# Nanobody variants against a bacterial cupin

The target was a bacterial cupin type-2 domain-containing protein: MDYSTVKNDWQNRGFSCGIWTDSPGQVWADYVHDTDELIILLEGDIELSFQGKTFRPQVGEEVLIPAKESHTVRNVGNTTSRWYYGYKRG

The starting nanobody, numbered sequentially along its chain, was: QVQLVESGGGMVQPGGSLRLSCAASGFTSSIIGMSWVRRAPGKGPEWVSTIQIKTGTTSYADSVKGRFTISRDNAKNTLYLQMNSLKPEDTALYYCTAYVPYYDGGDLLQRPYWGQGTQVTVSS

Predicted structure:
Amino acid sequence: MDYSTVKNDWQNRGFSCGIWTDSPGQVWADYVHDTDELIILLEGDIELSFQGKTFRPQVGEEVLIPAKESHTVRNVGNTTSRWYYGYKRG
Amino acid sequence: QVQLVESGGGMVQPGGSLRLSCAASGFTSSIIGMSWVRRAPGKGPEWVSTIQIKTGTTSYADSVKGRFTISRDNAKNTLYLQMNSLKPEDTALYYCTAYVPYYDGGDLLQRPYWGQGTQVTVSS
Repeated sequence: MDYSTVKNDWQNRGFSCGIWTDSPGQVWADYVHDTDELIILLEGDIELSFQGKTFRPQVGEEVLIPAKESHTVRNVGNTTSRWYYGYKRG
Repeated sequence: QVQLVESGGGMVQPGGSLRLSCAASGFTSSIIGMSWVRRAPGKGPEWVSTIQIKTGTTSYADSVKGRFTISRDNAKNTLYLQMNSLKPEDTALYYCTAYVPYYDGGDLLQRPYWGQGTQVTVSS
């Protein structure tokens, strides 16, 4: 799934689109945003936790993290993880 | 924008301690978190620890839990890594990183800014 396709889709839905890259093992714990967030895994292996659930999205799977939800993202692989991320434009 | 300068590396015997510092300048209020990442000879980058700016939440790789402590002095914009009970496998170039929003041609990018690193060598 290429960047221009995702960026255009998310823009039409009112979302920004950026690229996030983490080293193996990186943890971002208990983050909160005032807006909805979209994530699509591109490369590597991540674990997402929010709303009391923990799951491993597949490459290309879009995930919505609702506004004001505390969430944790972990790079659980042994390689760099990369994903698209976008916030609802306010 | 952000400049990160690491210091405090050196040679130490197994069981020893070192304290790394990372002086940051050009900070904005949008910094999400700061991390230590290390690169051992012949290996790729290995995340060591993160401190999240908004909450003060800290996280550690399993290989360093109980031995390393990350902290930050907000007034001095300085990140620290206290390393105790050092082992030969801790030998690496240690980088300070900071996650800051970056705009390029209207695109939002979130990439870590990296310092140049400070060498830690643990050997007898």

All structures and binding effects here were computed, not measured.

## Q52→Y/L108→F

In the binder's CDR2, Q52 rested against target W28 and A29 and hydrogen-bonded to the A29 backbone. In CDR3, L108 only grazed target residues 16–19 and Y85. Once Q52→Y/L108→F was introduced, the predicted interaction weakened sharply. No reliable pose emerged. Either new ring may have crowded the interface, and the starting design stayed.

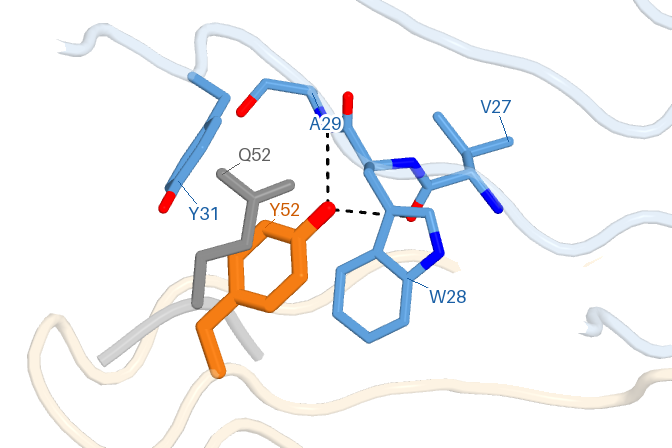
Q52→Y, with the old side chain gray, the new one orange, and target V27, W28, A29 and Y31 blue. Each close-up shows one of several predicted models, with close polar atoms joined by dashes; some don't hold up in repeat predictions, and the text doesn't count them.

## S35→I/D107→Q

Binder S35, in CDR1, brushed target Q26, while D107, in CDR3, lay against target Y3 and formed a salt bridge with K7. Applying S35→I/D107→Q yielded a much looser predicted binder. Its placement was uncertain, and either the added bulk or the lost charge could have been responsible.

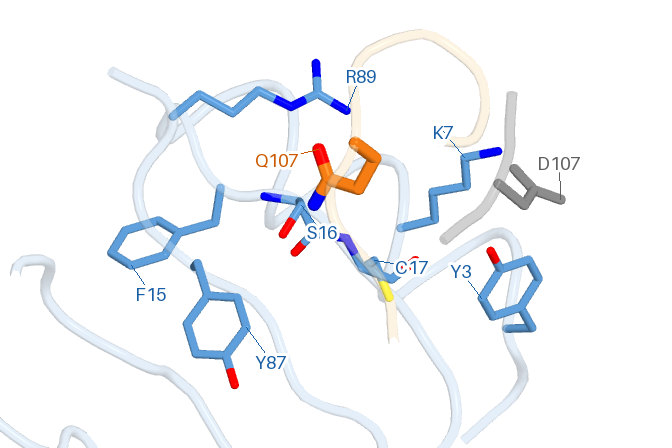
D107→Q, laid onto the earlier pose, near target Y3, K7 and S16.

## I32→F/T50→W

Binder I32, in CDR1, touched target Y31. In CDR2, T50 hydrogen-bonded to target Q26 and leaned on W28. Predicted binding under I32→F/T50→W was severely impaired. No convincing complex formed, perhaps because one or both larger side chains lacked room.

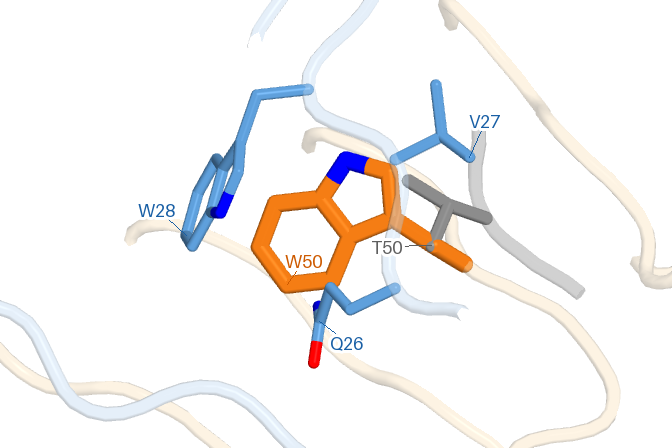
T50→W beside target Q26, V27 and W28.

## S59→A

The binder's S59, in CDR2, sat against target V27. In this model, S59→A appeared to leave the nanobody worse at binding. The pose became uncertain, and the original contact did not explain why losing a hydroxyl mattered.

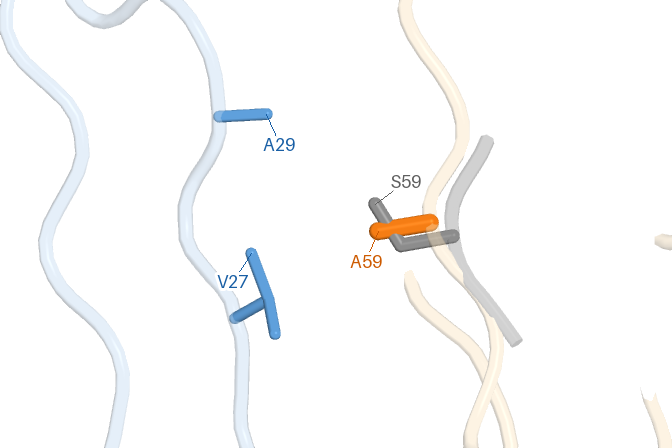
S59→A beside target V27 and A29.

## Q110→T

In CDR3, Q110 contacted target W20 and Y85, and its backbone hydrogen-bonded to Y85 and the I19 backbone. Predicted binding strength for Q110→T seemed far higher than for the starting design.

Threonine kept the I19 pairing, the W20 contact and a bond to Y85, and added backbone pairing with target T21. Its branched side chain favors an extended backbone, which may have helped it align with the target strand. Elsewhere, binder P45 reached target P24 and binder Y99 bonded to the target's S23 backbone, although framework W47 lost its bonds to target P24 and Q26. This became the best design so far.

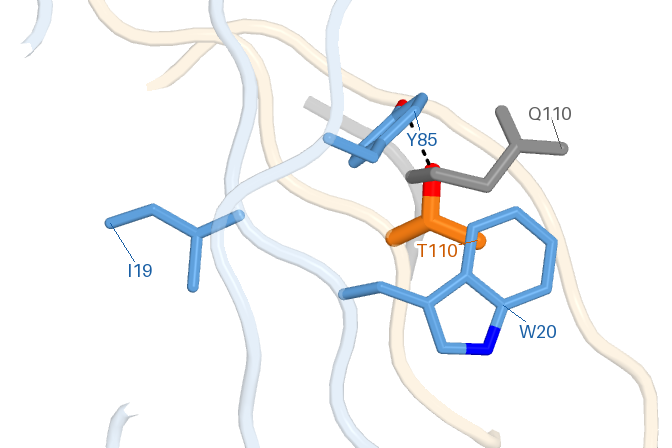
Q110→T with target I19, W20 and Y85.

## L109→I

Next door, binder L109 lay against target I19. The L109→I variant was predicted to bind about as well as the best design so far. Isoleucine only skimmed I19, suggesting that close packing there mattered little. Leucine stayed.

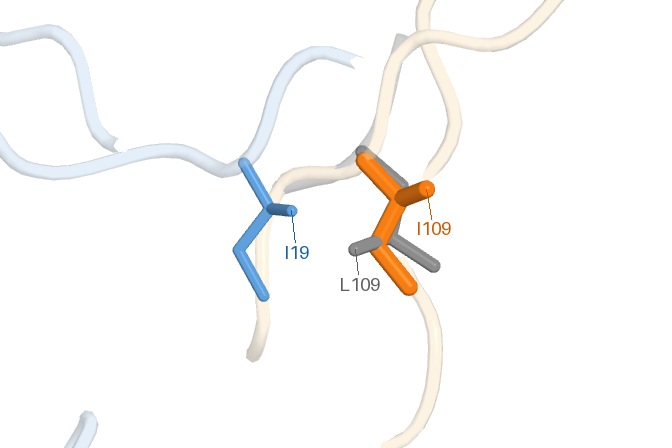
L109→I beside target I19.

## P101→H

In CDR3, P101 had no lasting target contact. Once P101→H was introduced, the modelled interaction remained about as strong. Histidine grazed target W20 and Y85, while binder Y99 lost W20 and binder D107 gained a hydrogen bond to target Y3. Gains and losses may have cancelled out, and the mutation was not kept.

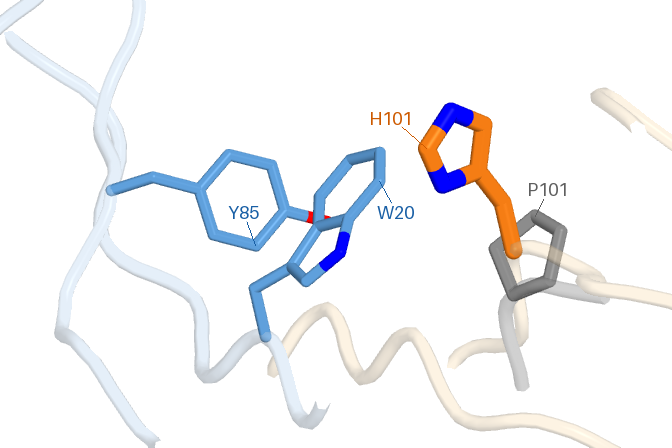
P101→H near target W20 and Y85.

## T50→W/D107→L

Binder T50 still engaged target Q26 and W28, and binder D107 rested on target Y3. Applying T50→W/D107→L yielded a far looser predicted binder, with no dependable pose. Both variants containing W50 had fared badly, hinting at crowding, but neither isolated it.

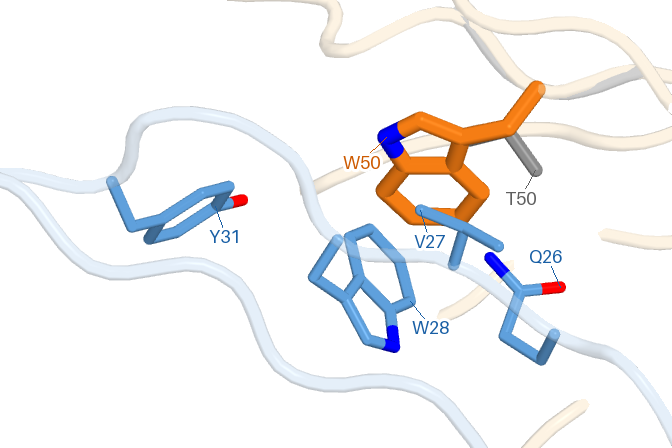
T50→W, laid onto the earlier pose, with target Q26, V27, W28 and Y31.

## S35→G

In the best design so far, S35 hydrogen-bonded to target Q26. Computed binding under S35→G was impaired. Glycine made no lasting contact, and gains elsewhere, including a bond from binder W47 to target Q26, apparently did not compensate.

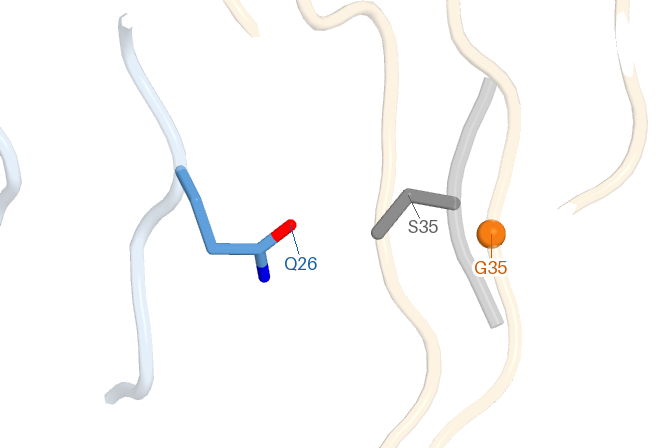
S35→G beside target Q26.

## T50→N

Binder T50 offered both a hydrogen bond to target Q26 and packing against W28. In this model, T50→N appeared to leave the nanobody worse at binding. Asparagine lost the bond and scarcely reached W28, so polarity without threonine's shape seemed insufficient.

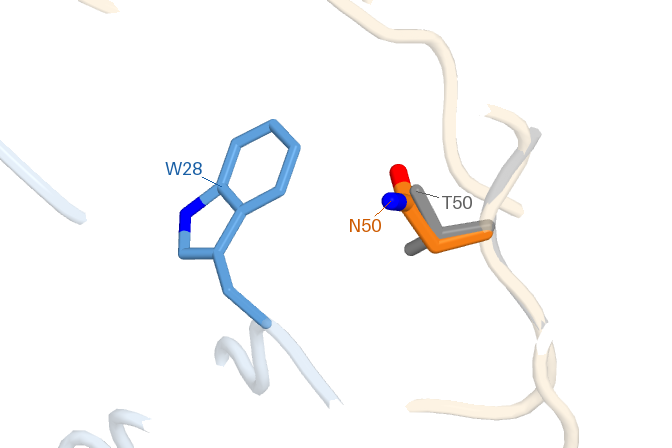
T50→N near target W28, with the old binder laid onto the new pose.

## D107→I/T110→L

Binder D107 touched target Y3, while binder T110 engaged target I19, W20, T21 and Y85. Predicted binding strength for D107→I/T110→L seemed far lower than for the best design so far. The variant could not be placed reliably. Either position may have needed its polar group, despite the aromatic neighbors.

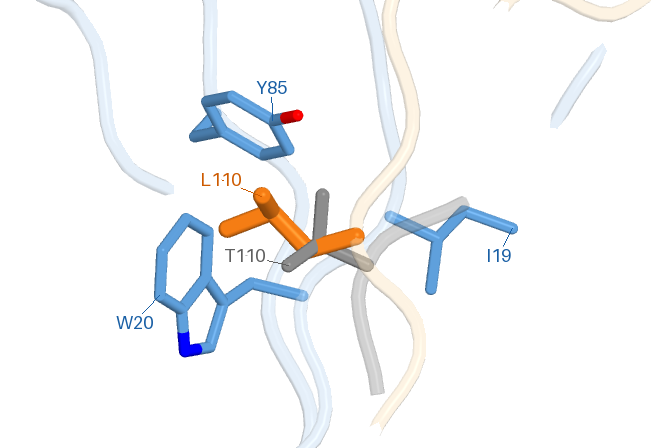
T110→L, laid onto the earlier pose, with target I19, W20 and Y85.

## Y99→S/L109→I

In CDR3, Y99 nestled among target W20, D22, Q26 and W28 and bonded to the S23 backbone. Binder L109 touched target I19. The Y99→S/L109→I variant was predicted to bind much worse. Serine retained only W28, while isoleucine still met I19. Since L109→I alone had been neutral, losing the tyrosine was the likelier cause.

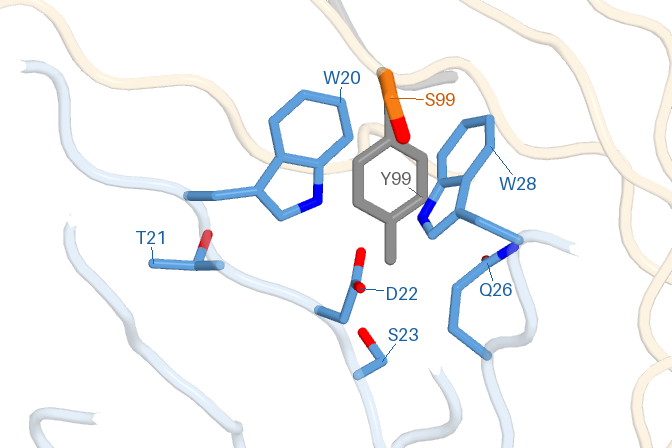
Y99→S among target W20, D22, S23, Q26 and W28.

## Y99→L/R111→G

Binder Y99 spanned both target tryptophans and the turn between them, whereas binder R111 merely brushed target T21. Once Y99→L/R111→G was introduced, the predicted interaction weakened. Leucine held target W20 and W28 but lost D22, S23 and Q26, and glycine made no stable contact. Shorter reach or a more flexible CDR3 could have contributed.

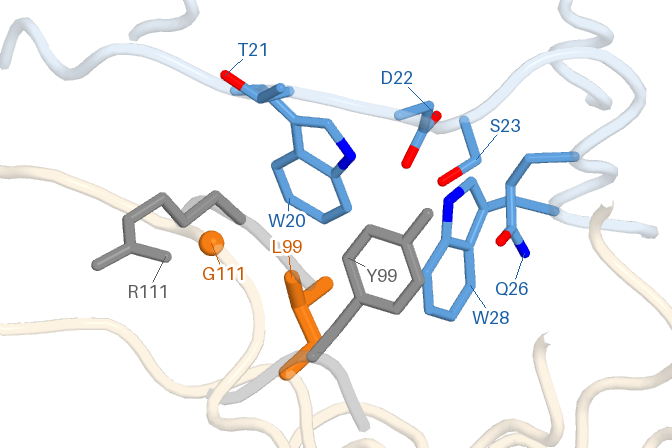
Y99→L/R111→G with target W20, T21, D22, S23, Q26 and W28.

## Y99→F

This mutation removed only the hydroxyl of binder Y99, the residue bonded to the target's S23 backbone. Applying Y99→F yielded a looser predicted binder. Phenylalanine kept target W20 and W28 but lost that bond, along with D22 and Q26. In this pose, the hydroxyl probably helped anchor the ring.

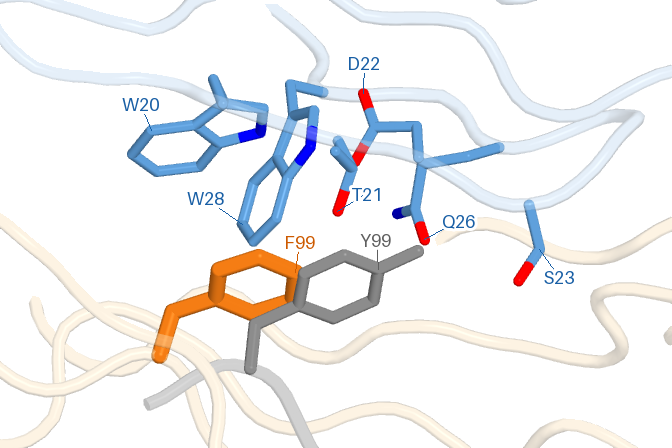
Y99→F among target W20, D22, S23, Q26 and W28.

## Y99→V/T110→D

Binder Y99 reached from the target tryptophans to S23, and binder T110 paired with the backbone of target I19 and T21. Predicted binding under Y99→V/T110→D was improved.

The pose shifted. Valine kept only target W20 and W28. Aspartate gave up the backbone pairing but settled against target W20, Y85 and Y87, hydrogen-bonding to Y87 and, through its backbone, to Y85. Binder D107 and L108 picked up target S16, while binder I32 left the tryptophans and S35 lost its bond to target Q26.

A carboxylate is a good partner for a tyrosine hydroxyl, and the new pose may have suited a smaller residue at 99. Neither mutation was tested alone, so the credit went to the pair. Both were carried forward.

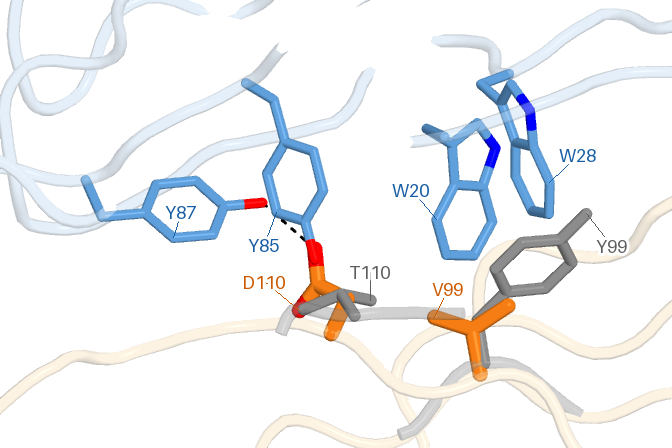
Y99→V/T110→D with target W20, W28, Y85 and Y87, the old binder laid onto the new pose.

## T55→K/D107→Q

In CDR2, T55 had no persistent target contact, while binder D107 now lay against target S16. In this model, T55→K/D107→Q appeared to leave the nanobody far worse at binding. No trustworthy pose remained. Both mutations shifted the charge in the positive direction, which may have been unfavorable.

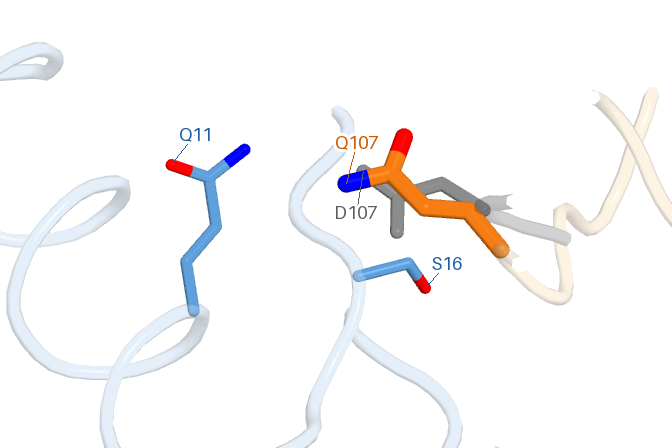
D107→Q near target Q11 and S16.

## S35→A/Y103→P

Binder S35 now only grazed target Q26 and W28, and Y103, in CDR3, had no regular target partner. Computed binding strength for S35→A/Y103→P seemed far lower than for the best design so far. The complex was poorly defined. Proline may have distorted CDR3, though the lost serine hydroxyl could also have mattered.

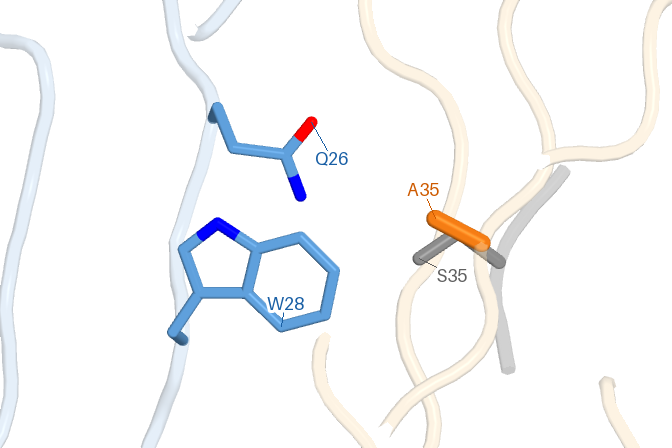
S35→A near target Q26 and W28.

## Y103→E

Here binder Y103, which lacked a lasting target contact, changed alone. The Y103→E variant was predicted to bind worse. Glutamate made no lasting contact either, so the contacts left this result unexplained. Tyrosine stayed.

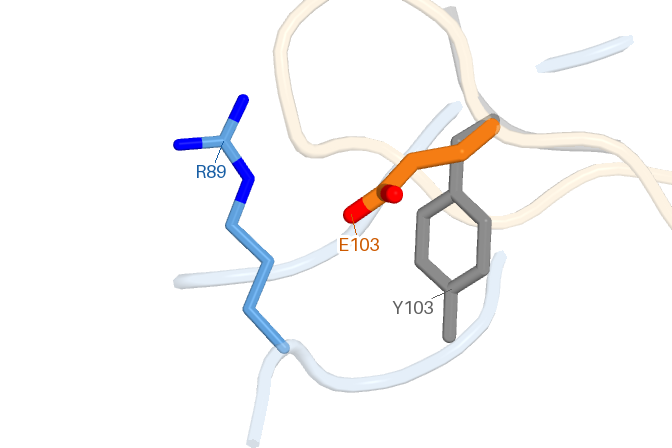
Y103→E near target R89.

## Y99→V/Q110→D and what the target favored

The best design overall differed from the start by Y99→V/Q110→D: QVQLVESGGGMVQPGGSLRLSCAASGFTSSIIGMSWVRRAPGKGPEWVSTIQIKTGTTSYADSVKGRFTISRDNAKNTLYLQMNSLKPEDTALYYCTAVVPYYDGGDLLDRPYWGQGTQVTVSS

It was predicted to bind far better than the start, with a confidently modelled interface.

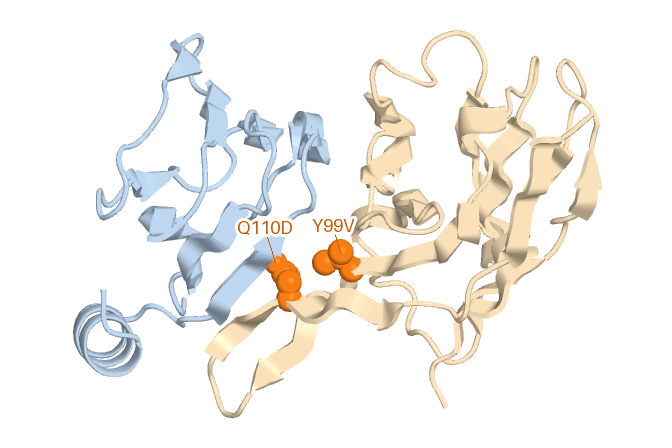
The final complex, with the target pale blue, the binder pale orange, and the side chains of Y99→V/Q110→D as orange spheres.

The predictions favored a binder that covered the target's aromatic strand residues while supplying well-placed hydrogen bonds. In CDR3, hydrophobic V99 bridged target W20 and W28, and short, polar D110 met target Y85 and Y87. Binder P112 added to the cover on W20, and binder residues 107–109 reached target S16. In the earlier pose, with threonine at 110, tyrosine had done best at 99, so these positions were best judged together.

Along target residues 25–31, the interface relied on framework W47 and the polar CDR2 residues T50, Q52, T57 and S59. Single mutations supported keeping small hydroxyl-bearing side chains at binder positions 35, 50 and 59, at least in earlier poses, and tyrosine at 103.

The predictions argued against bulky replacements in CDR1 and CDR2, removing the charge at 107, serine at 99, proline at 103 and leucine at 110, although each of those warnings came from paired mutations.